Interviewer: The target is ATPase P from Pandoraea, possibly just one domain of it: MLYIDIPGFGELSLEHIVLDFNGTLGRNGVVLPGVTPLLHVLSRDALLHVVAGDVYGDIAERAKDLPVHLVSLHGAEQGVMKADYVRHLGAPRVAAIGNGRNDVDMFNAARLSIAVIGHEGAASEAIAAADIVTSLIHSALKLFLYPDRAVATLATATSQPLMNRNMLD

The starting design is an 81-residue minibinder: DDDDDDDDEVVDEDDPDFRRRFLRRYERILRRALRSPGDGRFSGPITFTRKSGRTQRYTIRPSRAVLRRNRRQIRRALRRR

Structure prediction before any mutation:
């Protein structure tokens, strides 16, 4: 479980991270360089789920060595399906990461949402719906390794003075 | 061990217990995958019905890396209500 206390935004207890594959985790069906080591580190504290619209054999083959659950979506309105999956896992304990218009519904459902502006860009509606926007998937994943970055981005006027964090920190 | 009931279970998003029912089915998928670690089987489809009455299906495939390393973590997360 990943714990993050963000003054003004709330306490996060994240059991799951749900990631869209195309345009977010990978490019042209291939996982971006440097992503796999970050997924292995995060998998120690959270369950990782990669959602993809159709299960083509190449996506399953490319994901087989990643420490993830491959979630294949079959049917129309895949954006709604992503949001339902987040809800099925327990939305208050889920972080969602994506870049597209079909990620907006899961962003609205998840406790924490991160829009990634990758090589294919990000939809303006996804950016508007997300809690955090990053320029790369690596930066999004590193928010969980360095939670002070999420605090710095999302905290509002704190209800506690900075001195309550101890000057010895 | 074939379990045709898992492939066709309908999960209604308006069911007040749908999260718990989904997680129980998810645990069954993981247990089946753990019983056959060398055969490459990962998942069965989970079918759910939206208010519109349309059937949409998803298949969950846990990777071998997940199954080998994180069994206790997976079970703990799935016990949450």
């Amino acid at each position: 479980m990943l714990y993050i206390d963000i003054p003004g935004f709330g306490e996060l207890s994240l059991e799951h991270i749900v990631l869209d594959f195309n345009g977010t985790l990978g490019r042209n069906g291939v996982v971006l360089p440097g992503v796999t080591p970050l997924l292995h580190v995060l998998s120690r504290d959270a369950l990782l789920h990669v959602v993809a619209g159709d299960v083509y054999g190449d996506i399953a083959e490319r994901a087989k060595d990643l420490p993830v659950h491959l979630v294949s979506l079959h049917g129309a309105e895949q954006g709604v399906m992503k949001a339902d999956y987040v809800r099925h896992l327990g939305a208050p304990r889920v972080a969602a990461i994506g870049n597209g218009r079909n990620d907006v519904d899961m962003f609205n459902a998840a406790r924490l949402s991160i829009a990634v502006i990758g090589h294919e860009g990000a939809a303006s509606e996804a950016i508007a719906a997300a809690d955090i926007v990053t320029s790369l998937i690596h930066s999004a994943l590193k928010l969980f390794l360095y939670p002070d970055r999420a605090v710095a981005t999302l905290a509002t006027a704190t209800s506690q003075p900075l001195m309550n964090r101890n000057m010895l920190d | 061990d074939d379990d045709d009931d898992d492939d066709d279970e309908v999960v209604d998003e308006d069911d007040p217990d749908f999260r718990r029912r989904f997680l129980r089915r998810y645990e069954r998928i993981l247990r089946r995958a753990l019983r056959s670690p060398g055969d490459g089987r990962f998942s069965g489809p989970i079918t759910f019905t939206r208010k519109s009455g349309r059937t949409q299906r998803y298949t969950i495939r846990p990777s071998r890396a997940v199954l080998r390393r994180n069994r206790r973590q997976i079970r703990r997360a799935l016990r949450r209500r």

How does it sit?

Designer: Every structure and binding outcome here is a computed prediction, with nothing measured. The binder's second strand pairs, backbone to backbone, with the target's edge from Leu70 to His74. Its first helix lies against target His88 and Leu89, and its second reaches target Ser43 and Asp45.

Interviewer: That is our first reference. Is E13K+R19H+L30F predicted to bind better or worse?

Designer: Neither, it's about the same, so the reference stays. Lys13 removes a like-charge pairing with target Asp84, while His19 gives up arginine's hydrogen bond to the target's Leu89 backbone. These might offset each other. Position 30 makes no lasting contact either way.

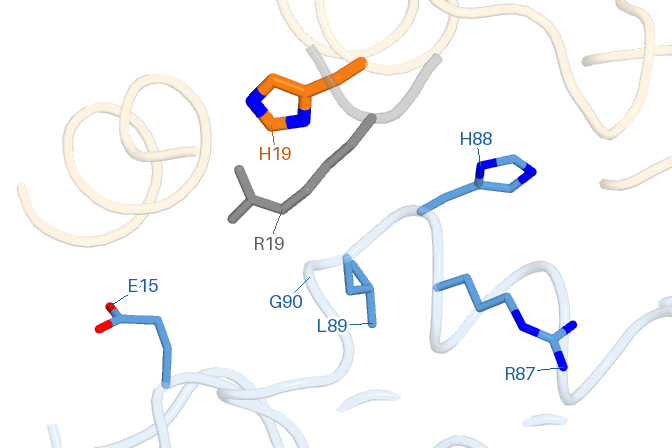
R19H near target His88 and Leu89, with the old side chain gray, the new one orange and target residues blue. Here and below, any dashes link polar atoms that lie close in one sampled model; the discussion ignores those that don't recur across predictions.

Interviewer: Judge N70S: does predicted binding drop?

Designer: No, it climbs sharply, and this mutant becomes the reference. Binder Asn70 hydrogen-bonds to the target's Ser43 backbone, whereas serine settles against target Leu47 and His69 and hydrogen-bonds to the histidine. Binder Tyr26 also gains bonds to target His49 and Tyr85. The shorter side chain probably lets the helix seat better.

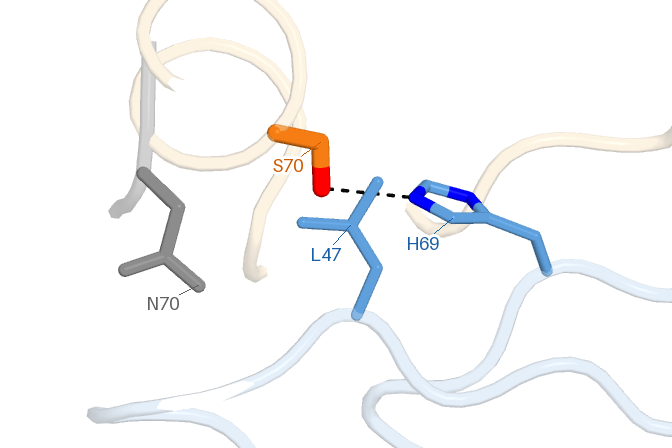
N70S beside target Leu47 and His69, with the old binder overlaid on the new pose.

Interviewer: Could Q56L+I74T+R80E boost predicted binding?

Designer: No, it likely reduces it greatly, and no reliable pose emerges. In the reference, Gln56 hydrogen-bonds to target Asp84, Ile74 rests on target Leu47, and Arg80 forms a salt bridge with target Glu15. Glutamate might repel Glu15, but I can't separate the three mutations.

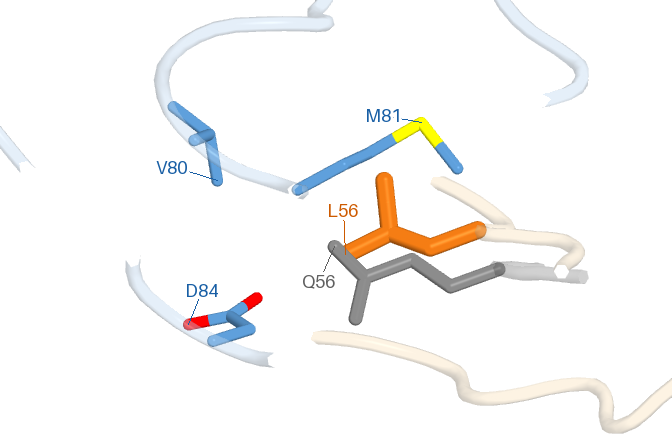
Q56L near target Val80, Met81 and Asp84.

Interviewer: Tell me plainly whether F48L+R61G+S63V helps or harms.

Designer: It harms predicted binding badly, leaving the placement uncertain. In the reference, Phe48 touches target His88, Arg61 pairs with the target's Leu70 backbone, and Ser63 hydrogen-bonds to the target's Leu66 backbone. Flexible glycine could loosen the strand, though any of the three may contribute.

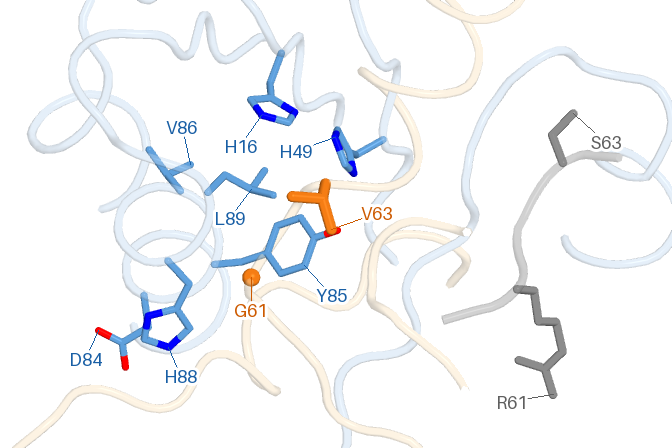
S63V and R61G overlaid on the earlier pose, with target residues including His49, Tyr85 and His88.

Interviewer: By your estimate, does I74V strengthen, weaken or preserve binding?

Designer: It preserves it, by this estimate, and the reference keeps Ile74. Valine is a carbon shorter and only grazes target Leu47, so snug packing there seems dispensable.

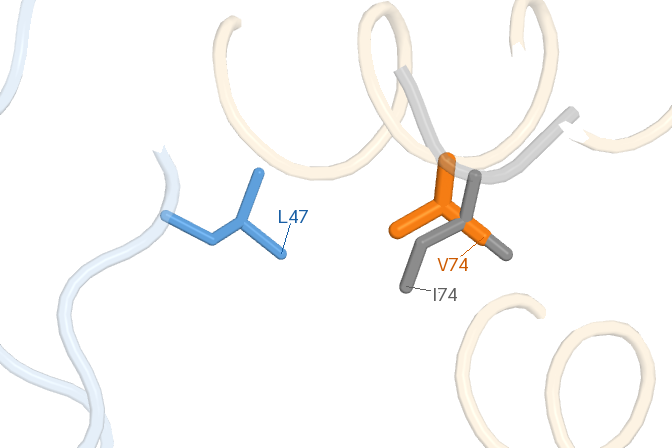
I74V beside target Leu47.

Interviewer: Does R19H+Q56N+T59A give the target a stronger predicted partner?

Designer: No, an equivalent one, so it isn't kept. His19 shifts from target Leu89 to His88 and Gly90, and Asn56 retains the bond to target Asp84. Ala59 loses threonine's bond to target His74 but still pairs with target Ser72, suggesting the backbone matters most there.

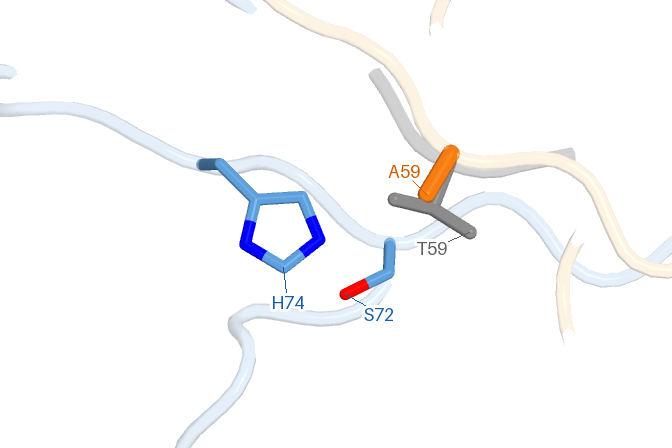
T59A beside target Ser72 and His74.

Interviewer: Would Y26V be expected to bind better or worse than the reference?

Designer: About the same, and Tyr26 stays. Valine loses the packing and hydrogen bonds with target His49 and Tyr85, so those contacts apparently add little.

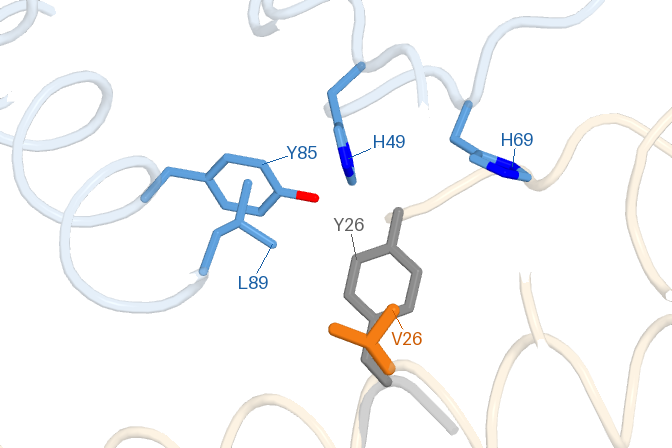
Y26V near target His49, His69 and Tyr85.

Interviewer: Does modelled binding drop with R19H+F22L+L23Y?

Designer: Yes, steeply. Binder Phe22 lies against target Tyr85 and His88, but leucine keeps only His88. The bulkier Tyr23 presses on that histidine too, and His19 moves toward target Asp84. Since earlier mutants tolerate R19H, I suspect the other two mutations of unseating the helix.

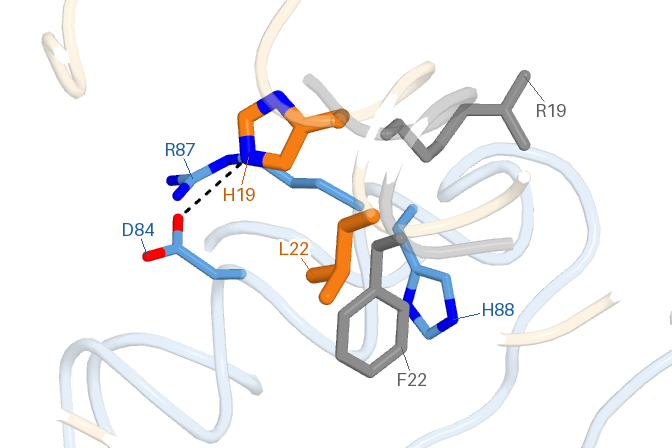
R19H and F22L near target Asp84, Arg87 and His88, with the old binder overlaid on the new pose.

Interviewer: Might R19L+Y58Q+I60T boost binding?

Designer: No, it likely cuts binding severely, with no dependable pose. In the reference, Arg19 touches target Leu89, Tyr58 nestles among target Val71, Leu73, Met81, Tyr85 and His88, and Ile60 adjoins Val71. Smaller polar replacements at 58 and 60 plausibly cover this largely hydrophobic patch poorly.

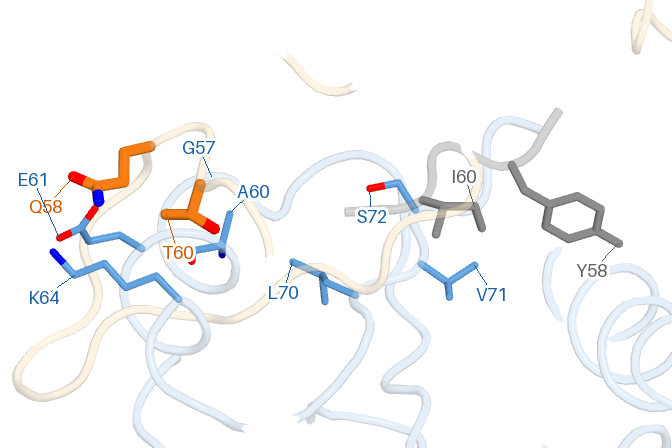
Y58Q and I60T overlaid on the earlier pose, with target Leu70, Val71 and Ser72.

Interviewer: Does Y58I+R61K+I74L help or harm?

Designer: It harms predicted binding greatly, and the pose is unresolved. Lysine keeps the charge at 61, and leucine keeps 74 hydrophobic. Isoleucine at 58 lacks both the broad ring and the hydroxyl that can bond to the target's Met81 backbone. That makes it my main suspect, though it isn't tested alone.

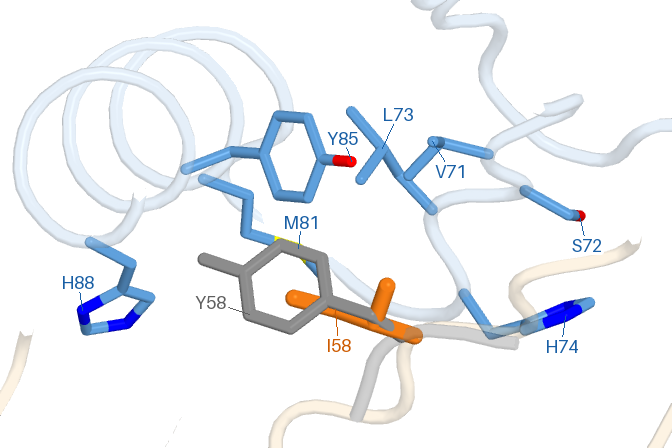
Y58I among target Val71, Leu73, Met81, Tyr85 and His88.

Interviewer: What is your estimate for E13Q+R61T+S63P?

Designer: It strengthens binding, by this estimate, and all three mutations enter the reference. Gln13 removes a negative charge near target Asp84. Thr61 sheds arginine's side-chain contacts but still pairs with target Leu70, and threonine suits strands. Pro63 gives up serine's hydrogen bonds and lies against target Pro67, Val68 and His69, perhaps stiffening the binder's loop. The credit belongs to the set.

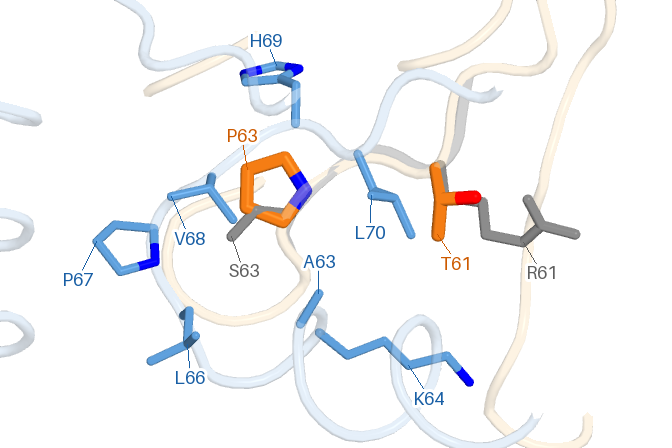
S63P and R61T along target Pro67, Val68, His69 and Leu70.

Interviewer: Is T61E+V66S+S70Y predicted to make a stronger partner?

Designer: No, a weaker one. Glu61 maintains the strand pairing, but Ser66 loses valine's contact with target Pro67. Tyr70 packs against target Leu47 and His69, yet trades the His69 hydrogen bond for one to the Pro67 backbone. Its bulk may shift the helix, since binder Arg69 also lets go of target Ser43.

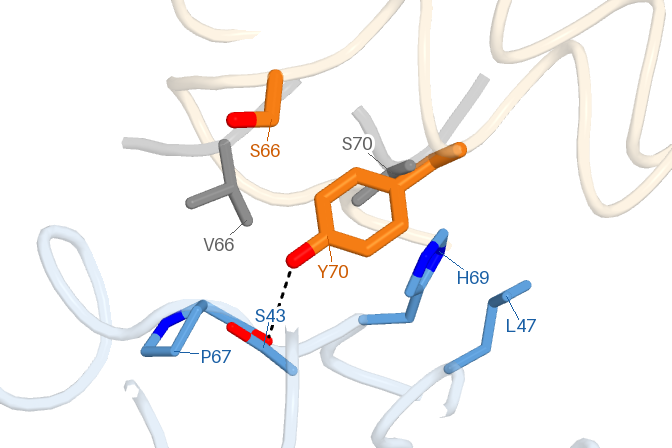
S70Y and V66S near target Ser43, Leu47, Pro67 and His69.

Interviewer: Should Y26S+R80V+R81W bind better or worse?

Designer: Far worse, in the prediction, with no trustworthy pose. Binder Tyr26 was replaceable earlier, and Arg81 has no stable target contact. Losing Arg80's salt bridge to target Glu15 is a candidate cause, but the added hydrophobic residues could also matter.

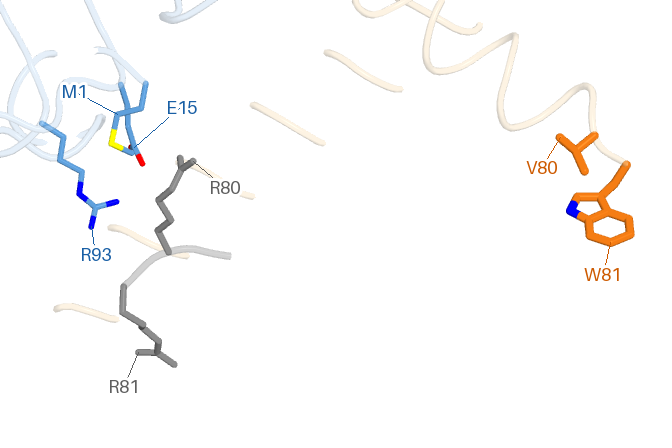
R80V and R81W overlaid on the earlier pose, near target Met1, Glu15 and Arg93.

Interviewer: Judge I74E: does predicted binding drop?

Designer: Yes, it drops heavily. Glutamate still touches target Leu47, but puts a charge against a nonpolar side chain, probably at the cost of shedding water. With valine tolerated, hydrophobic character seems to matter more than exact size.

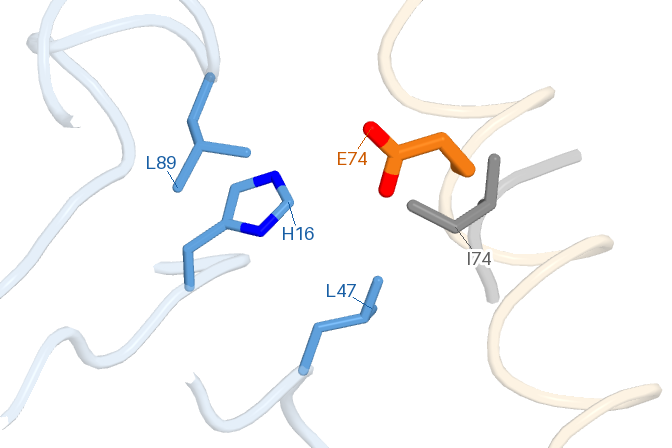
I74E with target His16, Leu47 and Leu89.

Interviewer: Could G40L boost binding?

Designer: No, it likely reduces it. Neither residue holds a contact with the target, so the effect looks indirect. Neighboring binder Arg41 loses its packing on target Lys64, perhaps because the loop needs a shape that glycine adopts more easily.

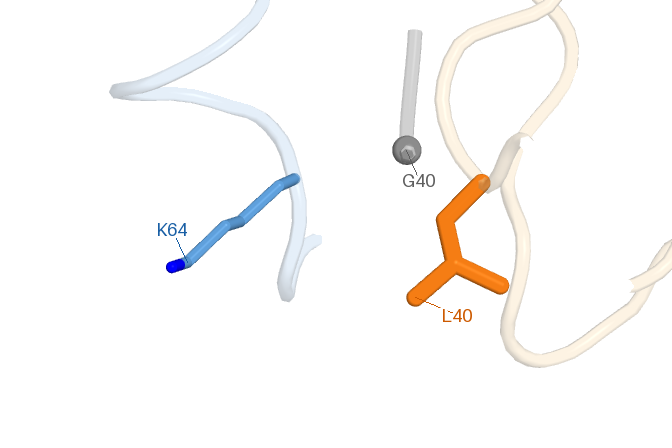
G40L near target Lys64.

Interviewer: Does F18V+Q56V+P62V help or harm?

Designer: Neither, really, in the prediction, so the reference stands. Val18 still reaches target His88, and Val62 packs against target His69, which proline only brushes. Val56 forfeits glutamine's hydrogen bonds to target Asp84 and His88, so those appear optional in this combination.

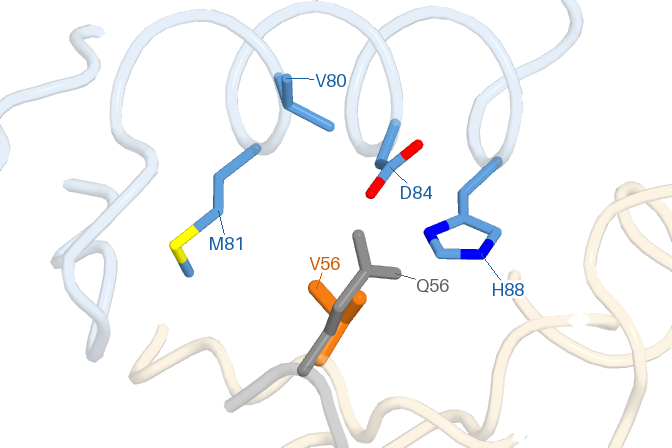
Q56V near target Met81, Asp84 and His88.

Interviewer: Does A77I strengthen, weaken or preserve binding?

Designer: It preserves it, by this estimate, and isn't adopted. Isoleucine makes fuller contact with target Glu15 than alanine does, but a hydrocarbon probably gains little against a charged residue.

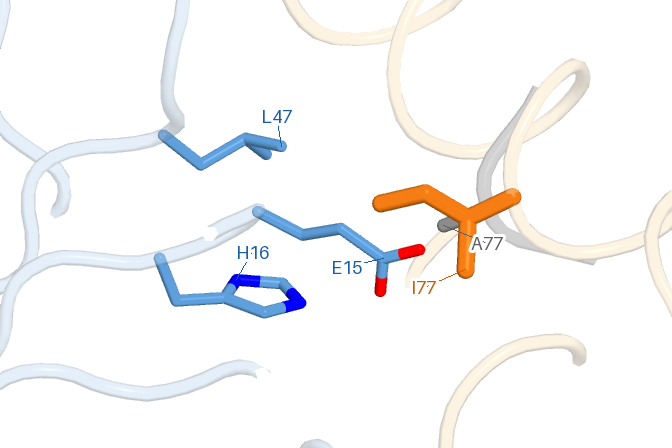
A77I near target Glu15, His16 and Leu47.

Interviewer: Which design is best overall?

Designer: The one carrying E13Q+R61T+S63P+N70S, predicted to bind far better than the start, with a confidently modelled interface: DDDDDDDDEVVDQDDPDFRRRFLRRYERILRRALRSPGDGRFSGPITFTRKSGRTQRYTITPPRAVLRRSRRQIRRALRRR

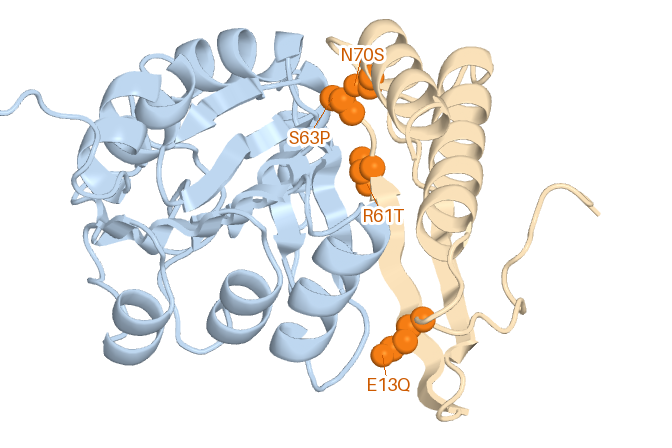
The final complex, with the target pale blue, the binder pale orange and the side chains that differ from the start as orange spheres.

Interviewer: What does this target want from a binder?

Designer: The predictions favor a strand paired through binder positions 57, 59 and 61 with target His74, Ser72 and Leu70. Beside it, they favor aromatic Tyr58 and hydrophobic Ile60 on the patch around target Val71 and Tyr85, with Phe22 nearby and Pro63 against target Pro67 to His69. That evidence comes from grouped mutations, as does the case for Val66 on target Pro67 and a positive Arg80 opposite target Glu15.

The clearest predicted preferences, from single mutations, are a small serine at binder position 70 bonding to target His69, a nonpolar residue at 74 against target Leu47, and glycine at 40. Positions 26 and 77 look more forgiving. The predictions argue against an acid at 74, bulk at 40 and, less certainly, a large ring at 70 or losing the ring at 58.